Mutating a nanobody against a nuclear transport factor 2 family protein

The target is a nuclear transport factor 2 family protein from Comamonadaceae, possibly a single domain of it: MIAIDPGAADAVSAAAERLRLAMISPDATLDLLLSDALSYGHSDGKVEGKTDLVTHLLSGRYQFVTIDISDQSVALNDGVAVVRHTLEADTNDAGQPGHVKLKVLGIWQQEGEHWKMLARQAVRLPAP

The starting binder is a nanobody (VHH) of 116 residues: QVQLVESGGGLVQPRGSLRLSCAASGFTFKDYLISWYRQAPGKEREMVSTISGTLGLTNYSDSVKGRFTISRDNAKNTVYLHMNSLKPEDTAVYYCNARYLSPNPWGQGTQVTVSS

Structure prediction before any mutation:
Amino acid sequence: MIAIDPGAADAVSAAAERLRLAMISPDATLDLLLSDALSYGHSDGKVEGKTDLVTHLLSGRYQFVTIDISDQSVALNDGVAVVRHTLEADTNDAGQPGHVKLKVLGIWQQEGEHWKMLARQAVRLPAP
Amino acid sequence: QVQLVESGGGLVQPRGSLRLSCAASGFTFKDYLISWYRQAPGKEREMVSTISGTLGLTNYSDSVKGRFTISRDNAKNTVYLHMNSLKPEDTAVYYCNARYLSPNPWGQGTQVTVSS
Repeated sequence: MIAIDPGAADAVSAAAERLRLAMISPDATLDLLLSDALSYGHSDGKVEGKTDLVTHLLSGRYQFVTIDISDQSVALNDGVAVVRHTLEADTNDAGQPGHVKLKVLGIWQQEGEHWKMLARQAVRLPAP
Repeated sequence: QVQLVESGGGLVQPRGSLRLSCAASGFTFKDYLISWYRQAPGKEREMVSTISGTLGLTNYSDSVKGRFTISRDNAKNTVYLHMNSLKPEDTAVYYCNARYLSPNPWGQGTQVTVSS
């Protein structure tokens, strides 16, 4: 017998963790984790949809070697979750090593039985 | 009620072909990754192939690449595994399953036997 309300915040956090892993090691789970209506904003202001983002992750044009998440918060509003965190990553985009530290806003939407990322915007953290 | 029902197994000679079907009901089929798994006697269940929902991204284990093709027909809520160039080591019970579906029951599977 299924008991009470599932922990929606836990489900969103689990989906976000699966996305973190799929950005490091891209595979078919990206299709599950990203809304078809995705608006993915990079720290330089470029915005991409789902197909372009997935293509670039699979090809290695975007390559995350590590991704470390800190200061994550999840705020739920019905079938929408606002996720904020600090992202620090070693990158190797198209074979060019790099490092980023970003503040990230992620908007997740419940679509059927899945939480999918609908929108994302990252900005670079200012120097202390 | 969630169901995934496998069919199409049978006895086949080496280098032969089979098409397995996985018919699904009780969930929003197009939103899920569907994977084929197989389990030979005395062995752990292993993933064979996966296909994603809307983009149709596919993945194959090294042991079946170039011989097996996964496809899906979302209008019929069905996934297929086209198996060519079959070998005795492909003998197993084949299962399909939807990743991250909850509840996520395993079906009885469909037996594929490749005679040596």

The site on the target takes in helix residues A15, R18, A28, D31, L32, L33, K50, T51, V54 and L58, strand residues E111, H114, W115 and K116, and loop residues D36, G112 and E113. Numbering runs sequentially along each chain and follows no antibody scheme. All structures and binding outcomes here are computed, not measured. Each trial mutates the running best, initially the starting binder, and is compared with it.

Trial 1. Problem: Binder L33 in CDR1 rests against target A28, T29 and L32, and binder L57 in CDR2 against target A28 and L58. Can L33W with L57Y be regarded as beneficial for predicted engagement of the target? Solution: No, the pair is predicted to be detrimental and is dropped. The variant has no reliable placement on the target. Two large rings may crowd the helical surface that the leucines fit, though neither can be singled out.

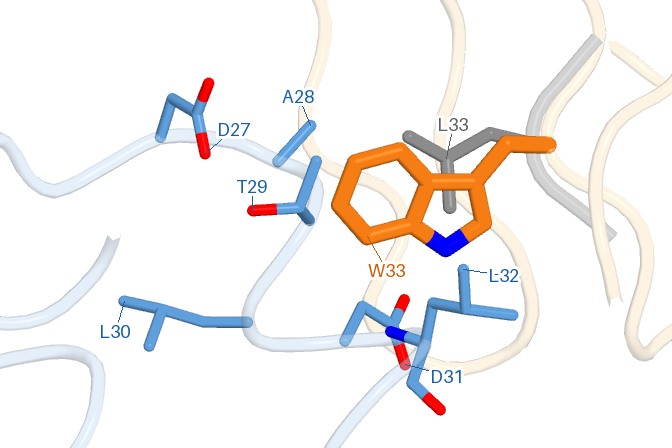
L33W overlaid on the earlier pose near target A28, T29 and L32, with the old side chain gray, the new one orange and target residues blue. The close-ups each come from a single predicted structure, whose polar contacts are dashed; the text goes by what most predictions agree on, which may be fewer bonds.

Trial 2. Problem: Binder R99 in CDR3 lies against target T29. Tighter or looser predicted binding after R99S? Solution: Tighter, in the model, and R99S enters the running best. The serine only grazes target L32, so the gain probably comes from removing a long, charged side chain that makes no salt bridge with the target. Its absence may let the neighbouring residues settle more closely.

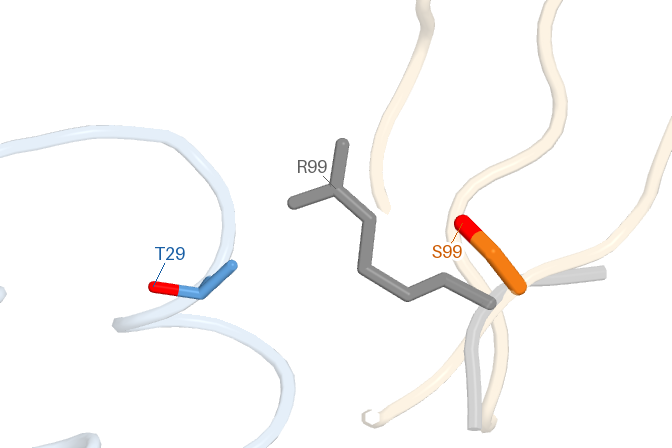
R99S beside target T29.

Trial 3. Problem: In the running best, binder Y100 in CDR3 packs against target L32 and H114 and hydrogen-bonds to the backbone of target W115. In the computational model, does Y100H tighten or loosen the complex? Solution: It greatly loosens the modelled complex, so the tyrosine stays. No dependable binding arrangement emerges. Histidine is shorter and more polar, and probably cannot fill the space between the target's leucine and histidine as tyrosine does.

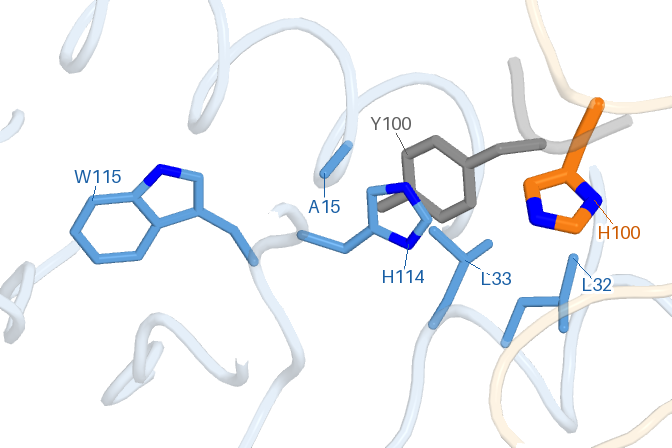
Y100H overlaid on the earlier pose near target L32, H114 and W115.

Trial 4. Problem: Binder S102 and P103 in CDR3 make no lasting contact with the target. Can S102N with P103R be expected to benefit engagement? Solution: No, the pair is detrimental in the prediction and is not kept. Binder R103 forms a salt bridge with target E113, while N102 stays clear of the target. These contacts do not explain the loss. Perhaps the proline helps hold the loop in shape, and an exposed salt bridge is too little compensation.

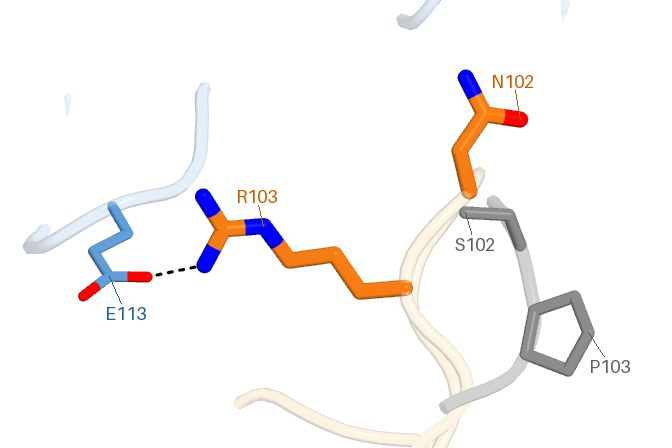
P103R and S102N with target E113, the old binder overlaid on the new pose.

Trial 5. Problem: In CDR1, binder Y32 hydrogen-bonds to target E113 and leans on target H114, and binder L33 meets target A28 and L32. In CDR3, binder L101 lies against target A14 and R18. Tighter or looser predicted binding after Y32M, L33G and L101W? Solution: Much looser by prediction, and all three are discarded. The model cannot place the variant with confidence. Methionine lacks the ring and hydroxyl, glycine gives up side-chain packing, and tryptophan adds bulk, so any of them could contribute.

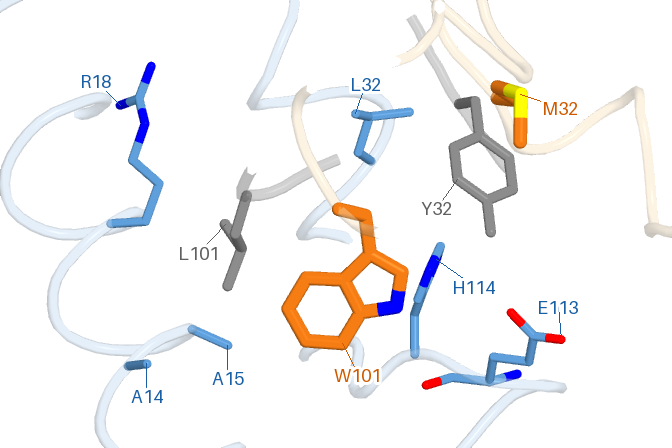
L101W and Y32M overlaid on the earlier pose near target A14, R18, E113 and H114.

Trial 6. Problem: Binder L57 in CDR2 sits against target A28 and L58. In the model, does L57Y alone tighten or loosen the complex? Solution: It loosens the modelled complex severely, and the leucine is retained. The variant's position on the target is uncertain. Here the loss belongs to a single mutation, which suggests that this small nonpolar patch suits a compact, branched side chain better than a long ring with a polar tip.

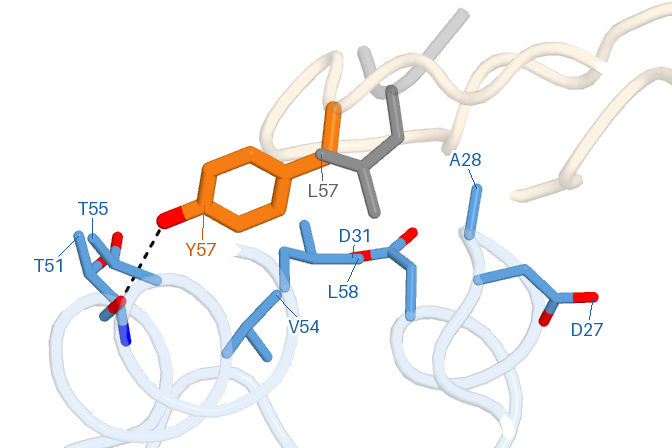
L57Y near target A28, V54 and L58.

Trial 7. Problem: Binder S52 in CDR2 touches and hydrogen-bonds to target D31, while binder Y100 contacts target L32, H114 and the W115 backbone. Can S52I with Y100H be regarded as beneficial for modelled engagement? Solution: No, the pair is predicted to be highly detrimental and is set aside. No trustworthy complex results. Isoleucine cannot offer a side-chain hydrogen bond to the aspartate, but Y100H already causes a large loss alone, so this trial says little about position 52.

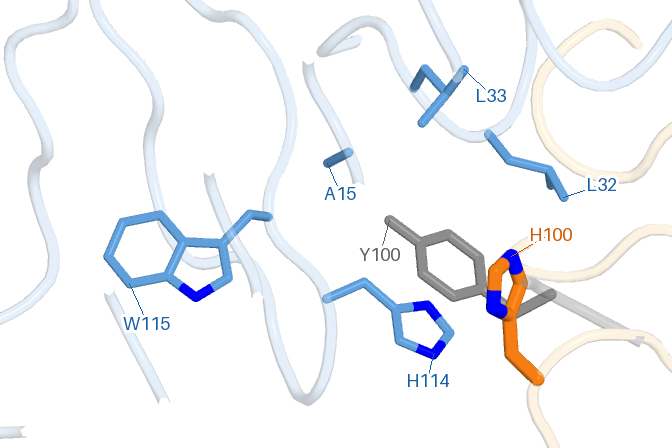
Y100H overlaid on the earlier pose among target A15, L32, H114 and W115.

Trial 8. Problem: Binder L33 packs against target A28 and L32, binder S52 hydrogen-bonds to target D31, and binder L57 touches target A28 and L58. Tighter or looser predicted binding after L33R, S52E and L57M? Solution: Far looser in the model, so the running best stands. The variant finds no convincing placement. Glutamate may be repelled by target D31, and arginine brings charge to a nonpolar patch. The effect of the milder methionine swap cannot be separated from theirs.

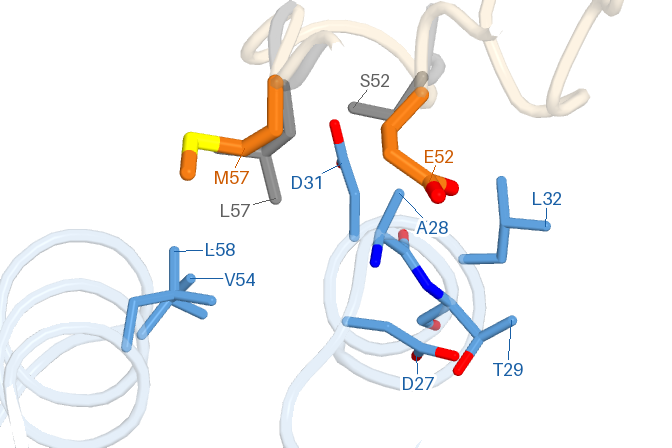
L57M and S52E overlaid on the earlier pose near target A28, D31 and L58.

Trial 9. Problem: Binder D31 in CDR1 forms a salt bridge with target K116 and a backbone hydrogen bond with target H114. Binder Y32 contacts target E113 and H114, and binder S52 hydrogen-bonds to the target's D31. In the model, do D31F, Y32F and S52G tighten or loosen the complex? Solution: They greatly loosen the modelled complex, and none is kept. The binding geometry is unresolved. Each mutation deletes a polar group that engages the target, and their combined removal is a plausible cause.

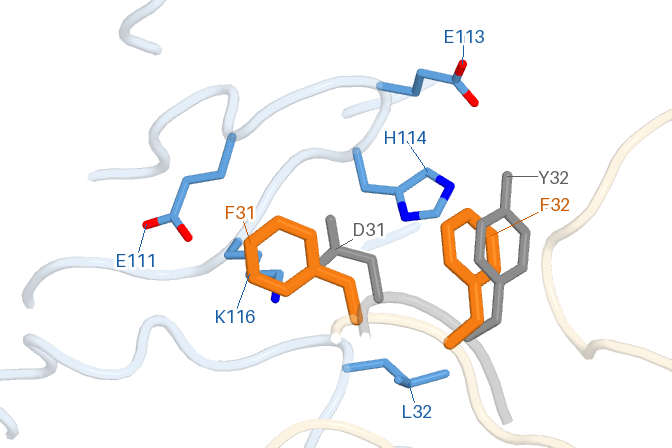
D31F and Y32F overlaid on the earlier pose near target E113, H114 and K116.

Trial 10. Problem: Binder L33 rests on target A28 and L32. Binder L55 in CDR2 packs against target D31, K50 and V54, and its backbone hydrogen-bonds to that aspartate. Can L33V with L55N be expected to benefit engagement? Solution: No, the prediction is strongly detrimental, and both leucines stay. The model gives no reliable complex. Valine has less reach and asparagine is polar, so either may weaken the nonpolar packing on the target's helices.

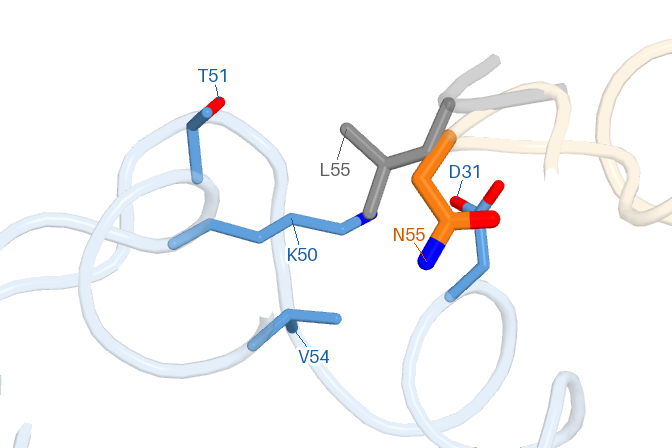
L55N overlaid on the earlier pose near target D31, K50, T51 and V54.

Trial 11. Problem: Binder L57 touches target A28 and L58, and binder Y100 lies against target L32 and H114 while bonding to the W115 backbone. Tighter or looser predicted binding after L57F and Y100S? Solution: Much looser, as computed, and the pair is dropped. The variant cannot be docked with confidence. The result fits a dislike of rings at position 57 and a need for a large one at position 100, though it isolates neither.

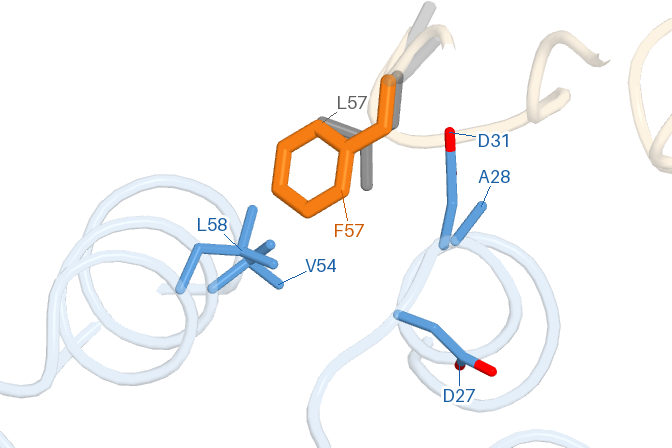
L57F overlaid on the earlier pose near target A28, V54 and L58.

Trial 12. Problem: Binder T54 in CDR2 hydrogen-bonds to target D31 and D36, also engaging D31 through its backbone, and binder L57 meets target A28 and L58. In the model, do T54I and L57Y tighten or loosen the complex? Solution: They loosen the modelled complex severely and are not carried forward. No credible placement appears. Isoleucine removes a hydroxyl suited to the two aspartates, but L57Y alone could account for the loss.

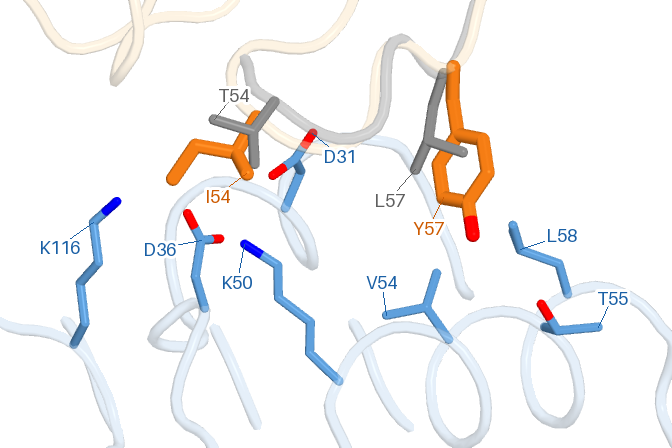
L57Y and T54I overlaid on the earlier pose near target D31, D36 and L58.

Trial 13. Problem: Binder G53 and L55 in CDR2 both make backbone hydrogen bonds to target D31, and L55 also packs against target D31, K50 and V54. Can G53A with L55Y be regarded as beneficial for predicted engagement? Solution: No, the pair is computed to be highly detrimental, leaving the running best unchanged. The model is unsure where the variant sits. An added methyl group or a bulky ring could distort the turn that cradles the aspartate.

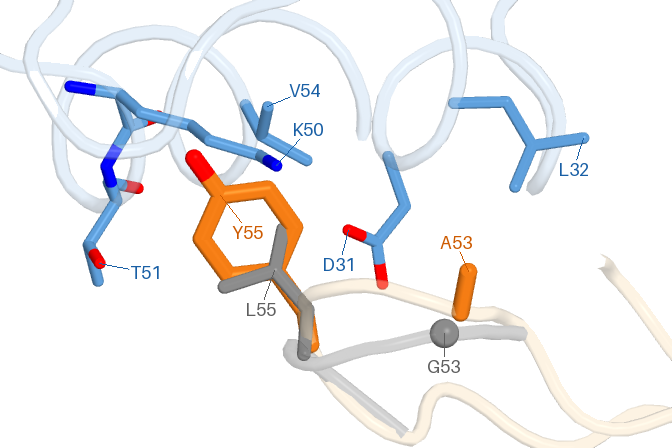
L55Y and G53A overlaid on the earlier pose near target D31, K50 and V54.

Trial 14. Problem: Binder I34 in CDR1 has no persistent target contact, and binder L101 in CDR3 lies against target A14 and R18. Tighter or looser predicted binding after I34L and L101D? Solution: Tighter, in the model, and both join R99S in the running best. Binder L34 stays away from the target, and D101 only brushes target R18. Elsewhere, binder T28 gains backbone and side-chain hydrogen bonds to target E113, while binder D31 comes close to that like charge. Binder Y32 loses its hydrogen bond to target E113, and binder Y100 its bond to the target W115 backbone. A small shift of the interface or a loose attraction to target R18 may help, but neither mutation can take sole credit.

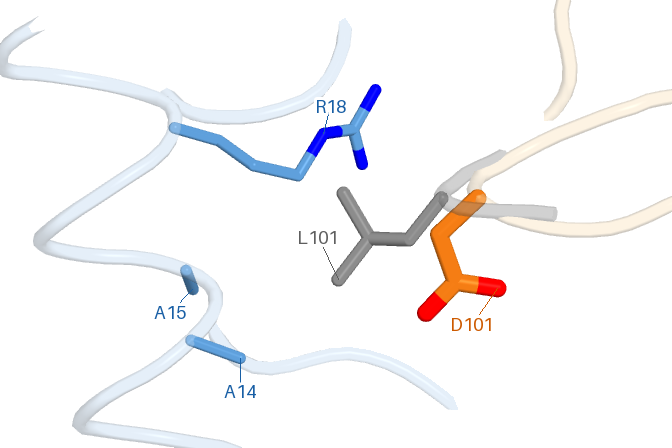
L101D near target A14, A15 and R18.

Trial 15. Problem: Binder G56 in CDR2 just grazes target D31, while binder S102 and N104 in CDR3 have no lasting target contact. In the model, do G56K, S102K and N104G tighten or loosen the complex? Solution: They tighten the modelled complex, and all three are kept. Binder K56 still only skims target D31, and K102 and G104 make no sustained contact. Direct contacts do not explain the gain. Loop shape or long-range attraction to the target's acidic residues may contribute.

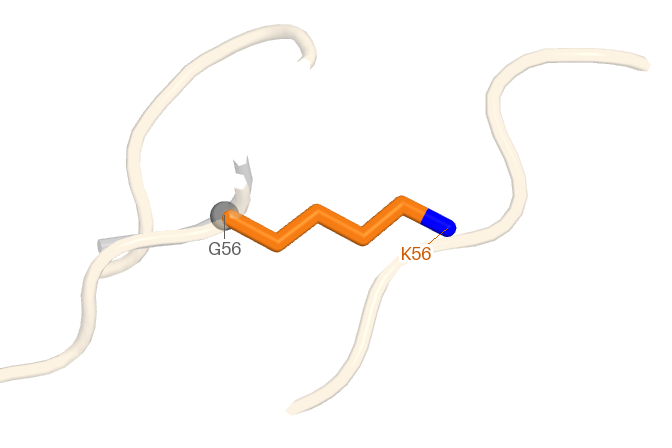
G56K, with no target residue near enough to be drawn.

The best design overall comes from trial 15 and carries I34L, G56K, R99S, L101D, S102K and N104G. It is predicted to bind far better than the starting binder, with a confidently modelled interface.

Its sequence is: QVQLVESGGGLVQPRGSLRLSCAASGFTFKDYLLSWYRQAPGKEREMVSTISGTLKLTNYSDSVKGRFTISRDNAKNTVYLHMNSLKPEDTAVYYCNASYDKPGPWGQGTQVTVSS

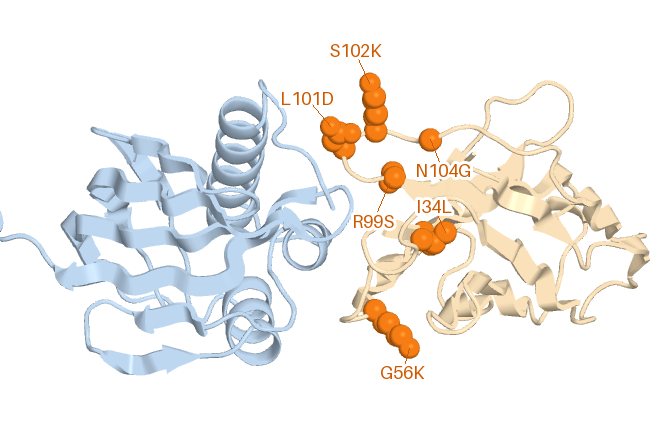
The whole final complex, with the target pale blue, the binder pale orange and the side chains that differ from the start as orange spheres.

The predictions favor a binder that surrounds target D31 with hydrogen bonds. CDR2 supplies them through the hydroxyls of S52 and T54 and the backbone of G53, T54 and L55, with T54 also reaching target D36. Leucines suit the neighbouring helices, with binder L55 against target K50, T51 and V54 and binder L57 against target L58. In CDR3, the model favors tyrosine at 100, which ends up packed against target L32 and H114 with a backbone hydrogen bond to target R18, and serine over arginine at 99. CDR1 contributes a hydroxyl at T28 for target E113, an acid at D31 for target K116, and an aromatic ring at Y32 for target H114.

The clearest changes to avoid, by prediction, are tyrosine at binder position 57 and histidine at 100, each damaging alone. Replacing binder L33 or residues 52 to 55 also fares badly, though only combinations test this, and a new salt bridge is no guarantee of a gain. The predicted improvements come from changing residues at the margins of the interface while leaving its central side chains intact.